Scientist: The target is a carrier domain-containing protein from Streptomyces, possibly just one domain of it.

Its sequence is: MTGSSTPQPLLDPAGAATLSAVTDRVHDAITRRLGQQPLTPDTELAALGIDSLLLLRILGDLAVDPTQEIDPYRLADVVTVADLVAFVASWN

The starting design, an 87-residue minibinder, is: SEDLRLAVNYAFHIFKYAKKNAKTKKQRQAAIDARNRLKNKVAATDDVEETSKFTIGLIDTLKKIFGDDAKIIKILNFGKGAFQALL

Here is the predicted structure of the unmutated complex.
């Protein structure tokens, strides 16, 4: 076998598929807590009624590991659904 | 309460962040004190209302001491919001 390791997906749909998968997970987590919502990347979490505690609950649902650390510096800049997707995508 | 646990764990993270980013000895000591007081409070009680009101007080004290640091104030407000939602 010539391939000793699989390259990280810079070029391929693996990065896009990961972002799509994370987007689906985030949308599902929001829907589970709030019911069906019209969600676009620009939708503000506050406009959905997501306060600090509800956001922490949603992150708890999305965590791979219950001890997963939440960086306050990054979280303070999460405003929109797209921001939350980006947070979760690089959280692991 | 799982909600209290979430909010308290996050409060420890924001007090650690405030300590790391303190610009004065007063700010650094206030962040250390807040962390220690929260540690002692949660060791003494698991009452949601008591712990939430106590932690809001710690956060309000830090907001006064960190004054014009807009990023730290934003972070503290997020944490305060979690405890306000518990009340």
């Amino acid at each position: 076998m010539t391939g000793s390791s699989t390259p990280q997906p810079l070029l391929d749909p693996a990065g896009a598929a990961t972002l799509s998968a994370v987007t689906d997970r985030v949308h599902d987590a929001i829907t589970r807590r709030l019911g069906q919502q019209p969600l676009t990347p620009d939708t503000e979490l506050a406009a959905l009624g997501i306060d600090s505690l509800l956001l922490l609950r949603i992150l708890g649902d999305l965590a791979v590991d219950p001890t997963q650390e939440i960086d306050p510096y990054r979280l303070a800049d999460v405003v929109t659904v797209a921001d939350l997707v980006a947070f979760v995508a690089s959280w692991n | 309460s799982e909600d209290l646990r979430l909010a308290v764990n996050y409060a420890f993270h924001i007090f650690k962040y405030a300590k790391k980013n303190a610009k004065t000895k007063k700010q650094r000591q206030a962040a250390i004190d807040a962390r220690n007081r929260l540690k002692n409070k949660v060791a003494a009680t698991d009452d949601v209302e008591e712990t939430s009101k106590f932690t809001i007080g710690l956060i309000d004290t830090l907001k006064k001491i960190f004054g014009d640091d807009a990023k730290i104030i934003k972070i503290l407000n997020f944490g305060k919001g979690a405890f306000q939602a518990l009340l």

What does the site look like?

Colleague: It is mostly helical. The target presents Leu53, Leu56, Pro72, Tyr73 and Leu75 for packing, along with charged Arg57, Glu69 and Asp77, and the binder meets them with helices 1 and 4. All structures here are modeled, so every effect on binding is a prediction rather than a measurement.

Scientist: With the starting design as the parent, what do the binder changes Y10M and F78S do?

Colleague: They are predicted to be very harmful. In the parent, Tyr10 lies against target Leu56, Ile70, Pro72 and Leu75, and Phe78 against target Ser52, Leu55, Leu56 and Leu75. The mutant cannot be placed reliably, perhaps because losing both rings removes too much hydrophobic contact.

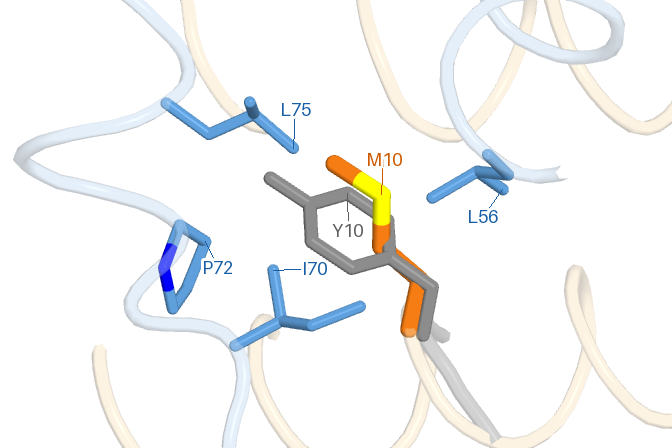
Y10M beside target Leu56, Ile70, Pro72 and Leu75, with the old side chain gray, the new one orange and target residues blue. In every panel, a dashed line is a polar contact in that particular model; the text counts only contacts that most of the models share.

Scientist: What about D3E with Y17N?

Colleague: The pair is predicted to be harmless but no improvement, so the parent stays. Binder Glu3 keeps aspartate's salt bridge to target Arg57 and its contact with Leu53. Binder Asn17 touches target Pro72, where tyrosine touches Tyr73.

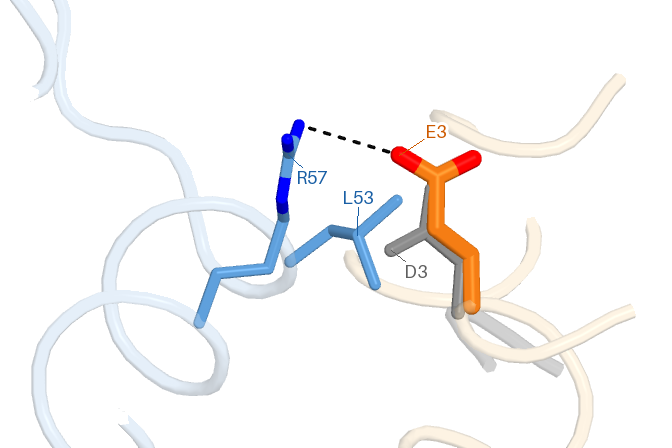
D3E with target Leu53 and Arg57.

Scientist: And Y10Q with F78M?

Colleague: This mutant is superior by the score and becomes the parent. Binder Gln10 retains only the contact with target Leu56. Binder Met78 keeps the backbone hydrogen bond to target Ser52 and rests against Pro72, Leu75 and Ala76. Unlike serine, methionine offers a long nonpolar side chain, which may preserve the interface, but neither change can be credited alone.

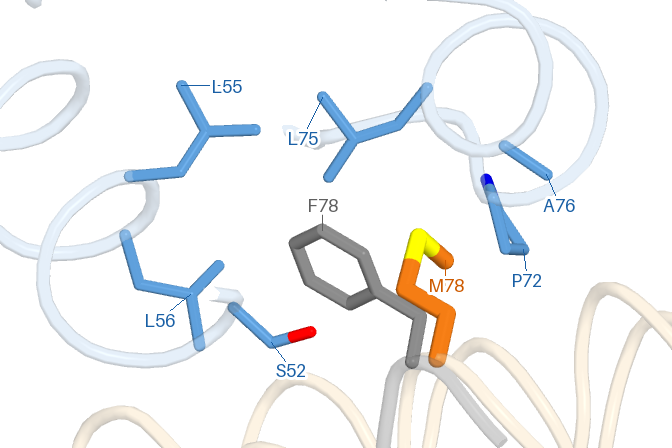
F78M with target Ser52, Leu55, Leu56, Pro72, Leu75 and Ala76.

Scientist: How do D3E and L6Y fare?

Colleague: The calculation strongly disfavors them. The parent's Leu6 sits against target Leu56 and Arg57, while the mutant has no dependable bound arrangement. Since Glu3 is tolerated in another pairing, crowding by the tyrosine ring is a plausible cause.

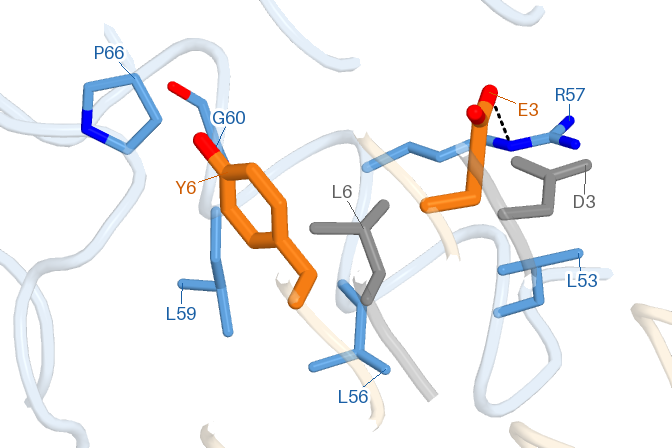
L6Y and D3E near target Leu53, Leu56 and Arg57.

Scientist: What does H13L do alone?

Colleague: It is predicted to be helpful and is carried forward. On helix 1, Leu13 keeps histidine's contacts with target Glu69 and Pro72 and adds Ile70. Binder Gln10 now touches that isoleucine and hydrogen-bonds to its backbone, while binder Tyr17 reaches target Asp71. The nonpolar leucine may seat the helix better against this loop.

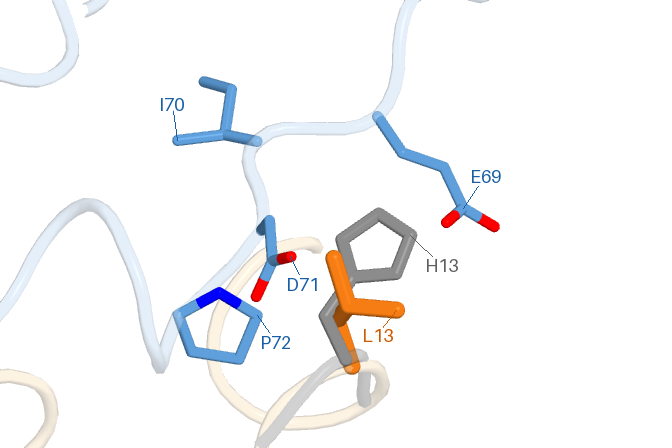
H13L with target Glu69, Ile70, Asp71 and Pro72.

Scientist: Suppose D3E comes with L86H?

Colleague: That mutant is far inferior by the score, and its placement is uncertain. The parent's Leu86, on helix 4, meets target Leu53. A more polar histidine may suit that hydrophobic partner poorly, though its effect is not isolated.

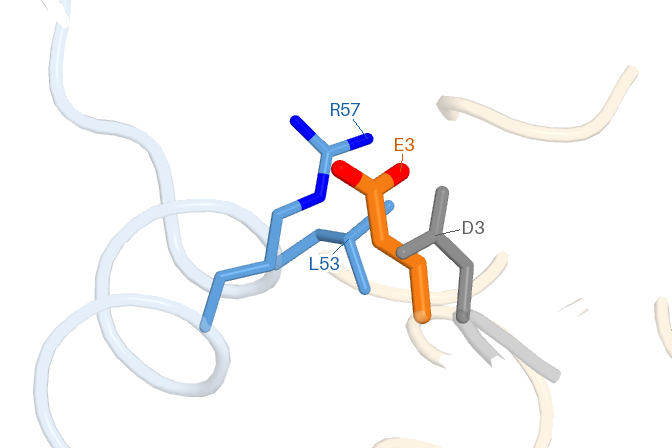
D3E with target Leu53 and Arg57, the mutant overlaid on the parent's pose.

Scientist: What happens with L6V and L13F?

Colleague: They are heavily disfavored by the calculation. The shorter Val6 keeps target Leu56 but loses Arg57. Binder Phe13 has the same partners as leucine, yet binder Tyr17 parts from target Asp71, and binder Ile72 from target Tyr73. Lost reach, added bulk or both could be responsible.

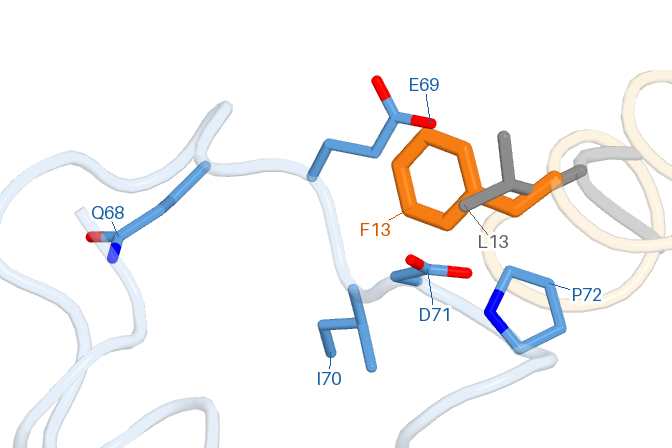
L13F with target Gln68 through Pro72.

Scientist: And D3L with Y17E?

Colleague: These are predicted to be very harmful, leaving no trustworthy model of the complex. Binder Leu3 cannot form the salt bridge to target Arg57. Binder Glu17 replaces a ring lying against target Asp71, Pro72 and Tyr73, and its negative charge may repel that aspartate.

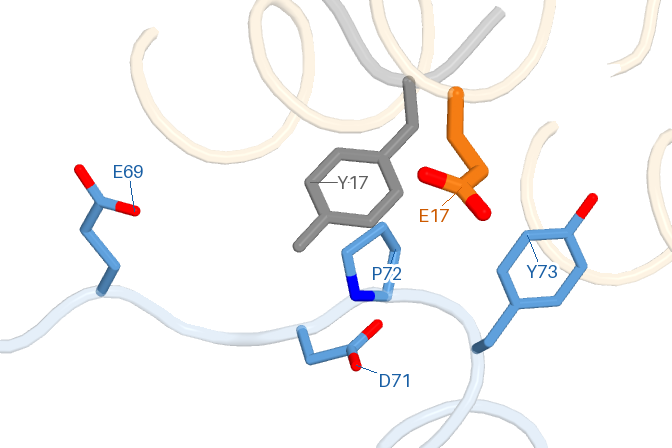
Y17E with target Glu69, Asp71, Pro72 and Tyr73.

Scientist: How about L13A and K71N?

Colleague: The mutant is inferior by the score. Small Ala13 reaches only target Pro72. The parent's Lys71, on helix 4, forms a salt bridge with target Asp77, lies against Tyr73 and hydrogen-bonds to its backbone, whereas asparagine only grazes that tyrosine. Either loss could matter.

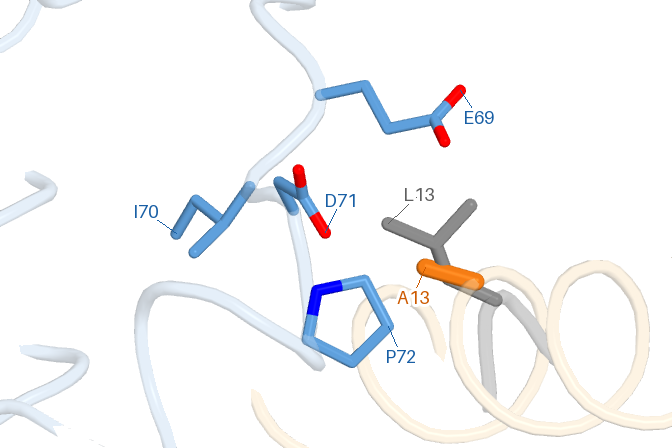
L13A with target Glu69, Ile70, Asp71 and Pro72.

Scientist: What does D3A do by itself?

Colleague: It is predicted to be harmless, without displacing the parent. Binder Ala3 still touches target Leu53, but the salt bridge to Arg57 goes, as does some packing by binder Leu6 and Tyr17. That bridge therefore seems dispensable.

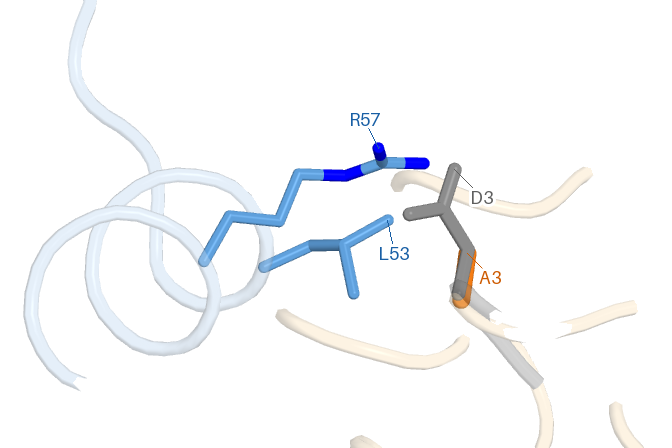
D3A with target Leu53 and Arg57.

Scientist: What about G81Y and A82M?

Colleague: The calculation strongly disfavors the pair. Binder Gly81 only brushes target Ser52, and tyrosine there finds no lasting partner. Binder Met82 adds target Leu56 to alanine's partners, Ser52 and Leu53. However, binder Met78 and Lys74 lose their hydrogen bonds to the target, and binder Ala85 leaves Leu53. The extra bulk may push helix 4 out of position.

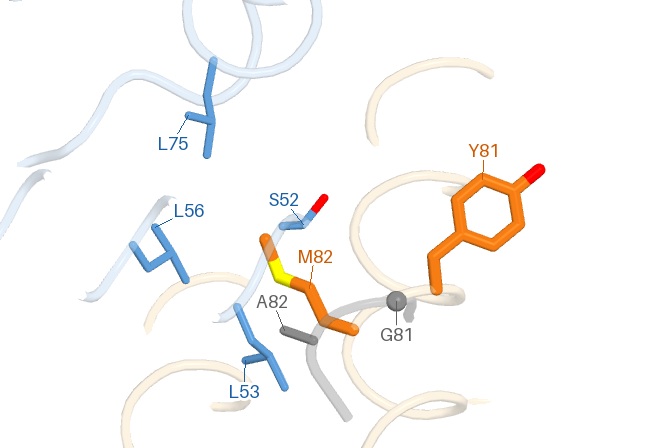
A82M and G81Y with target Ser52, Leu53, Leu56 and Leu75.

Scientist: And K71D alone?

Colleague: It is predicted to be very harmful, and no bound position is convincing. Aspartate puts a negative charge where the binder's lysine pairs with target Asp77, and its side chain cannot donate the hydrogen bond to target Tyr73. Repulsion probably compounds those losses.

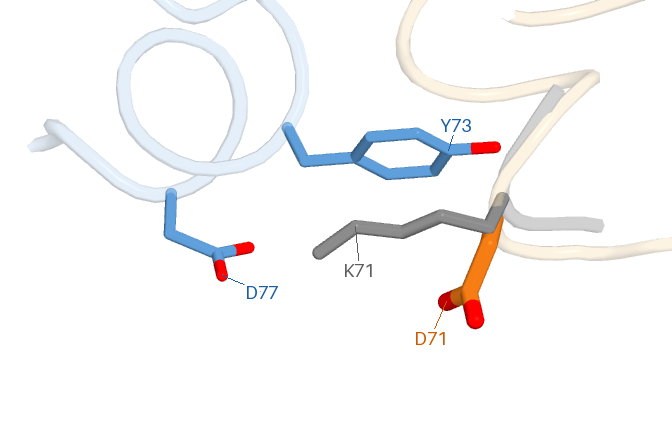
K71D with target Tyr73 and Asp77.

Scientist: How do A7G and L86V compare with the parent?

Colleague: They are inferior by the score. Binder position 7 still skims target Leu56, and Val86 still meets target Leu53, so the contacts do not explain it. Glycine and valine both favor helices less than the residues they replace, which might contribute.

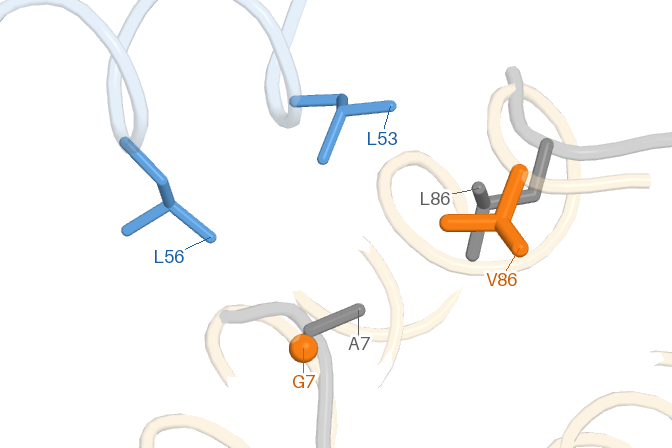
L86V and A7G with target Leu53 and Leu56.

Scientist: What if Q10Y accompanies I75Q?

Colleague: The result is far inferior by the score. Binder Tyr10 recovers its broad packing but lacks glutamine's hydrogen bond to target Ile70. At binder position 75, polar glutamine keeps target Pro72 but loses isoleucine's contact with Tyr73. Both changes may loosen the fit along this stretch.

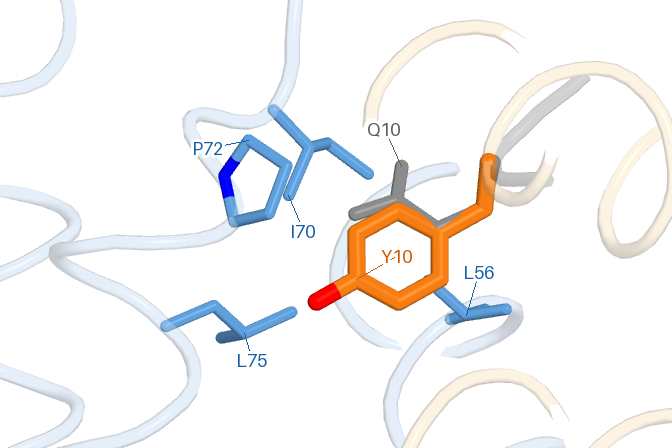
Q10Y with target Leu56, Ile70, Pro72 and Leu75.

Scientist: And D3E with A82V?

Colleague: This pair is disfavored by the calculation. Binder Glu3 preserves the salt bridge and Val82 gains target Leu56, but binder Leu6 loses that leucine and Met78 loses its hydrogen bond to target Ser52. The same bond disappears in the mutant with Met82, suggesting little room at position 82.

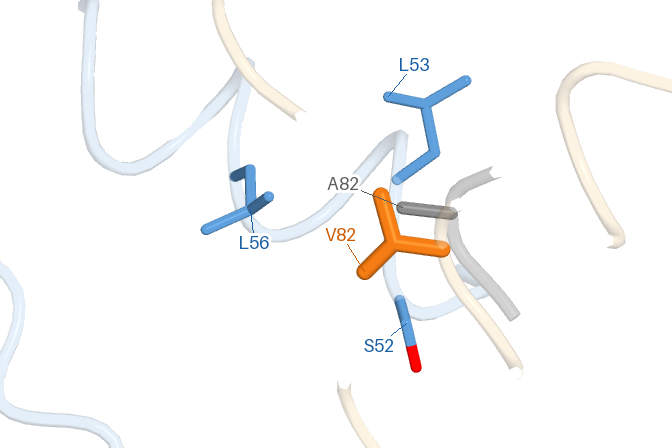
A82V with target Ser52, Leu53 and Leu56.

Scientist: What do K16D and M78F do?

Colleague: Together they are favored by the calculation, making this mutant the parent. Binder Asp16 gives up lysine's salt bridge to target Glu69 and has no consistent partner. Binder Phe78 returns to target Ser52, Leu55, Leu56 and Leu75, keeping the backbone hydrogen bond. The ring's fit among the leucines may outweigh the lost bridge, but the two effects cannot be separated.

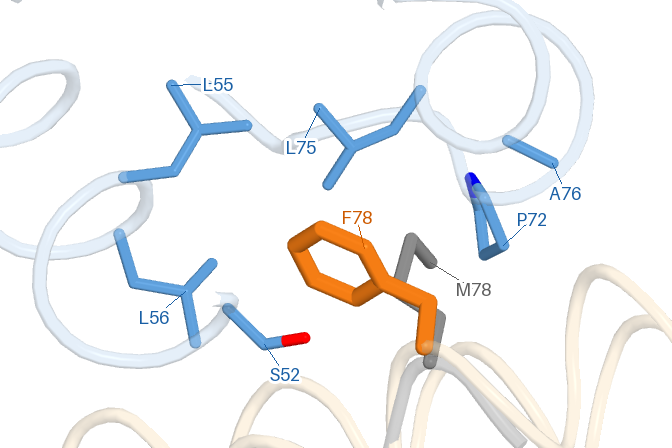
M78F with target Ser52, Leu55, Leu56, Pro72, Leu75 and Ala76.

Scientist: How does A7L fare?

Colleague: It is about level by the score, so the parent stays. Where alanine grazes target Leu56, leucine rests on Leu53, but binder Asp3 and Ala82 lose their contacts with that residue. The gains and losses may cancel.

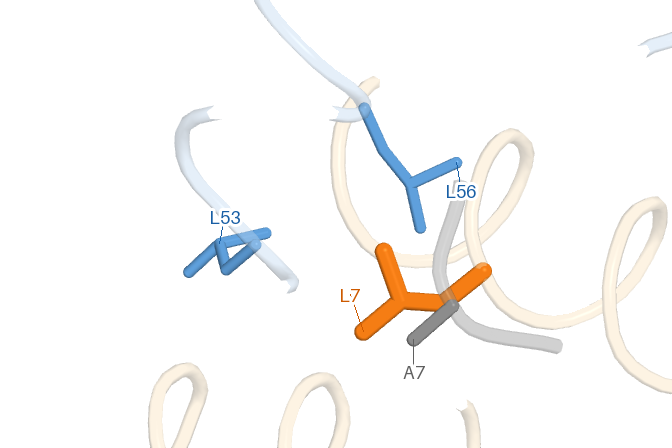
A7L with target Leu53 and Leu56.

Scientist: And Y17Q?

Colleague: It is predicted to be harmless, with no gain, and is not kept. Binder Gln17 touches target Tyr73 as tyrosine does, so a ring seems unnecessary here.

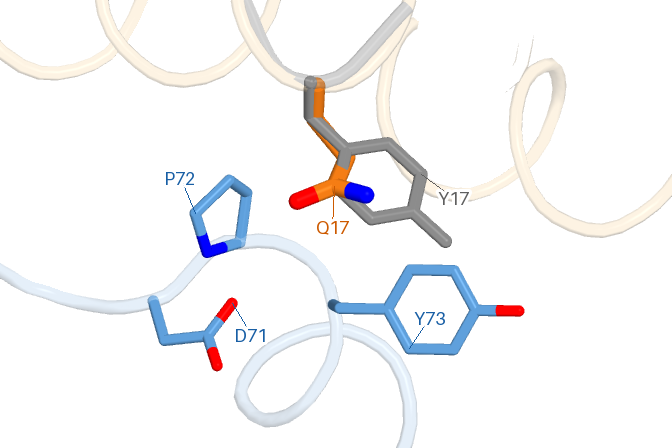
Y17Q with target Asp71, Pro72 and Tyr73.

Scientist: Which design is best overall?

Colleague: The one carrying Y10Q, H13L and K16D, with Phe78 restored. It is far superior to the start by the score, and its interface is confidently predicted.

Its sequence is: SEDLRLAVNQAFLIFDYAKKNAKTKKQRQAAIDARNRLKNKVAATDDVEETSKFTIGLIDTLKKIFGDDAKIIKILNFGKGAFQALL

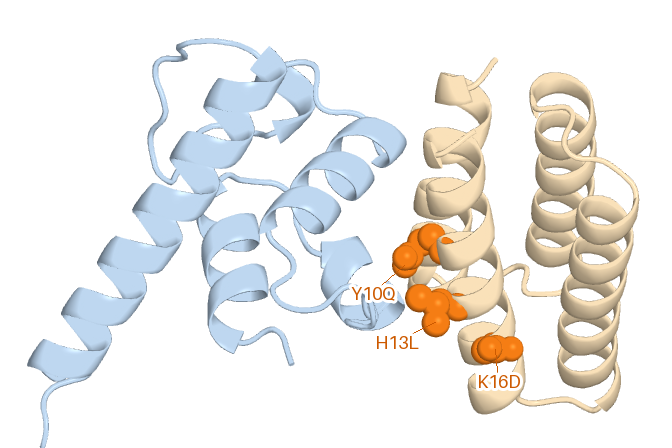
The whole final complex, with the target pale blue, the binder pale orange and side chains that differ from the start as orange spheres.

Scientist: So what does this target want from a binder?

Colleague: On helix 1, the predictions favor Leu13 against target Glu69 and Pro72, with Gln10 donating a hydrogen bond to the backbone of target Ile70 and Leu6 covering target Leu56. On helix 4, they favor positive Lys71 facing target Asp77, nonpolar Ile75 on target Pro72 and Tyr73, a large hydrophobic residue at 78, small residues at 81 and 82, and Leu86 against target Leu53. The evidence is cleanest for Leu13 and Lys71, since the other preferences rest on paired changes.

Binder positions 3, 7 and 17 tolerate some variation. The predictions argue against negative charge at 71 and, less directly, against negative charge at 17, aromatic bulk at 6 or 13, crowding at 81 and 82, and polar replacements at 75, 78 or 86.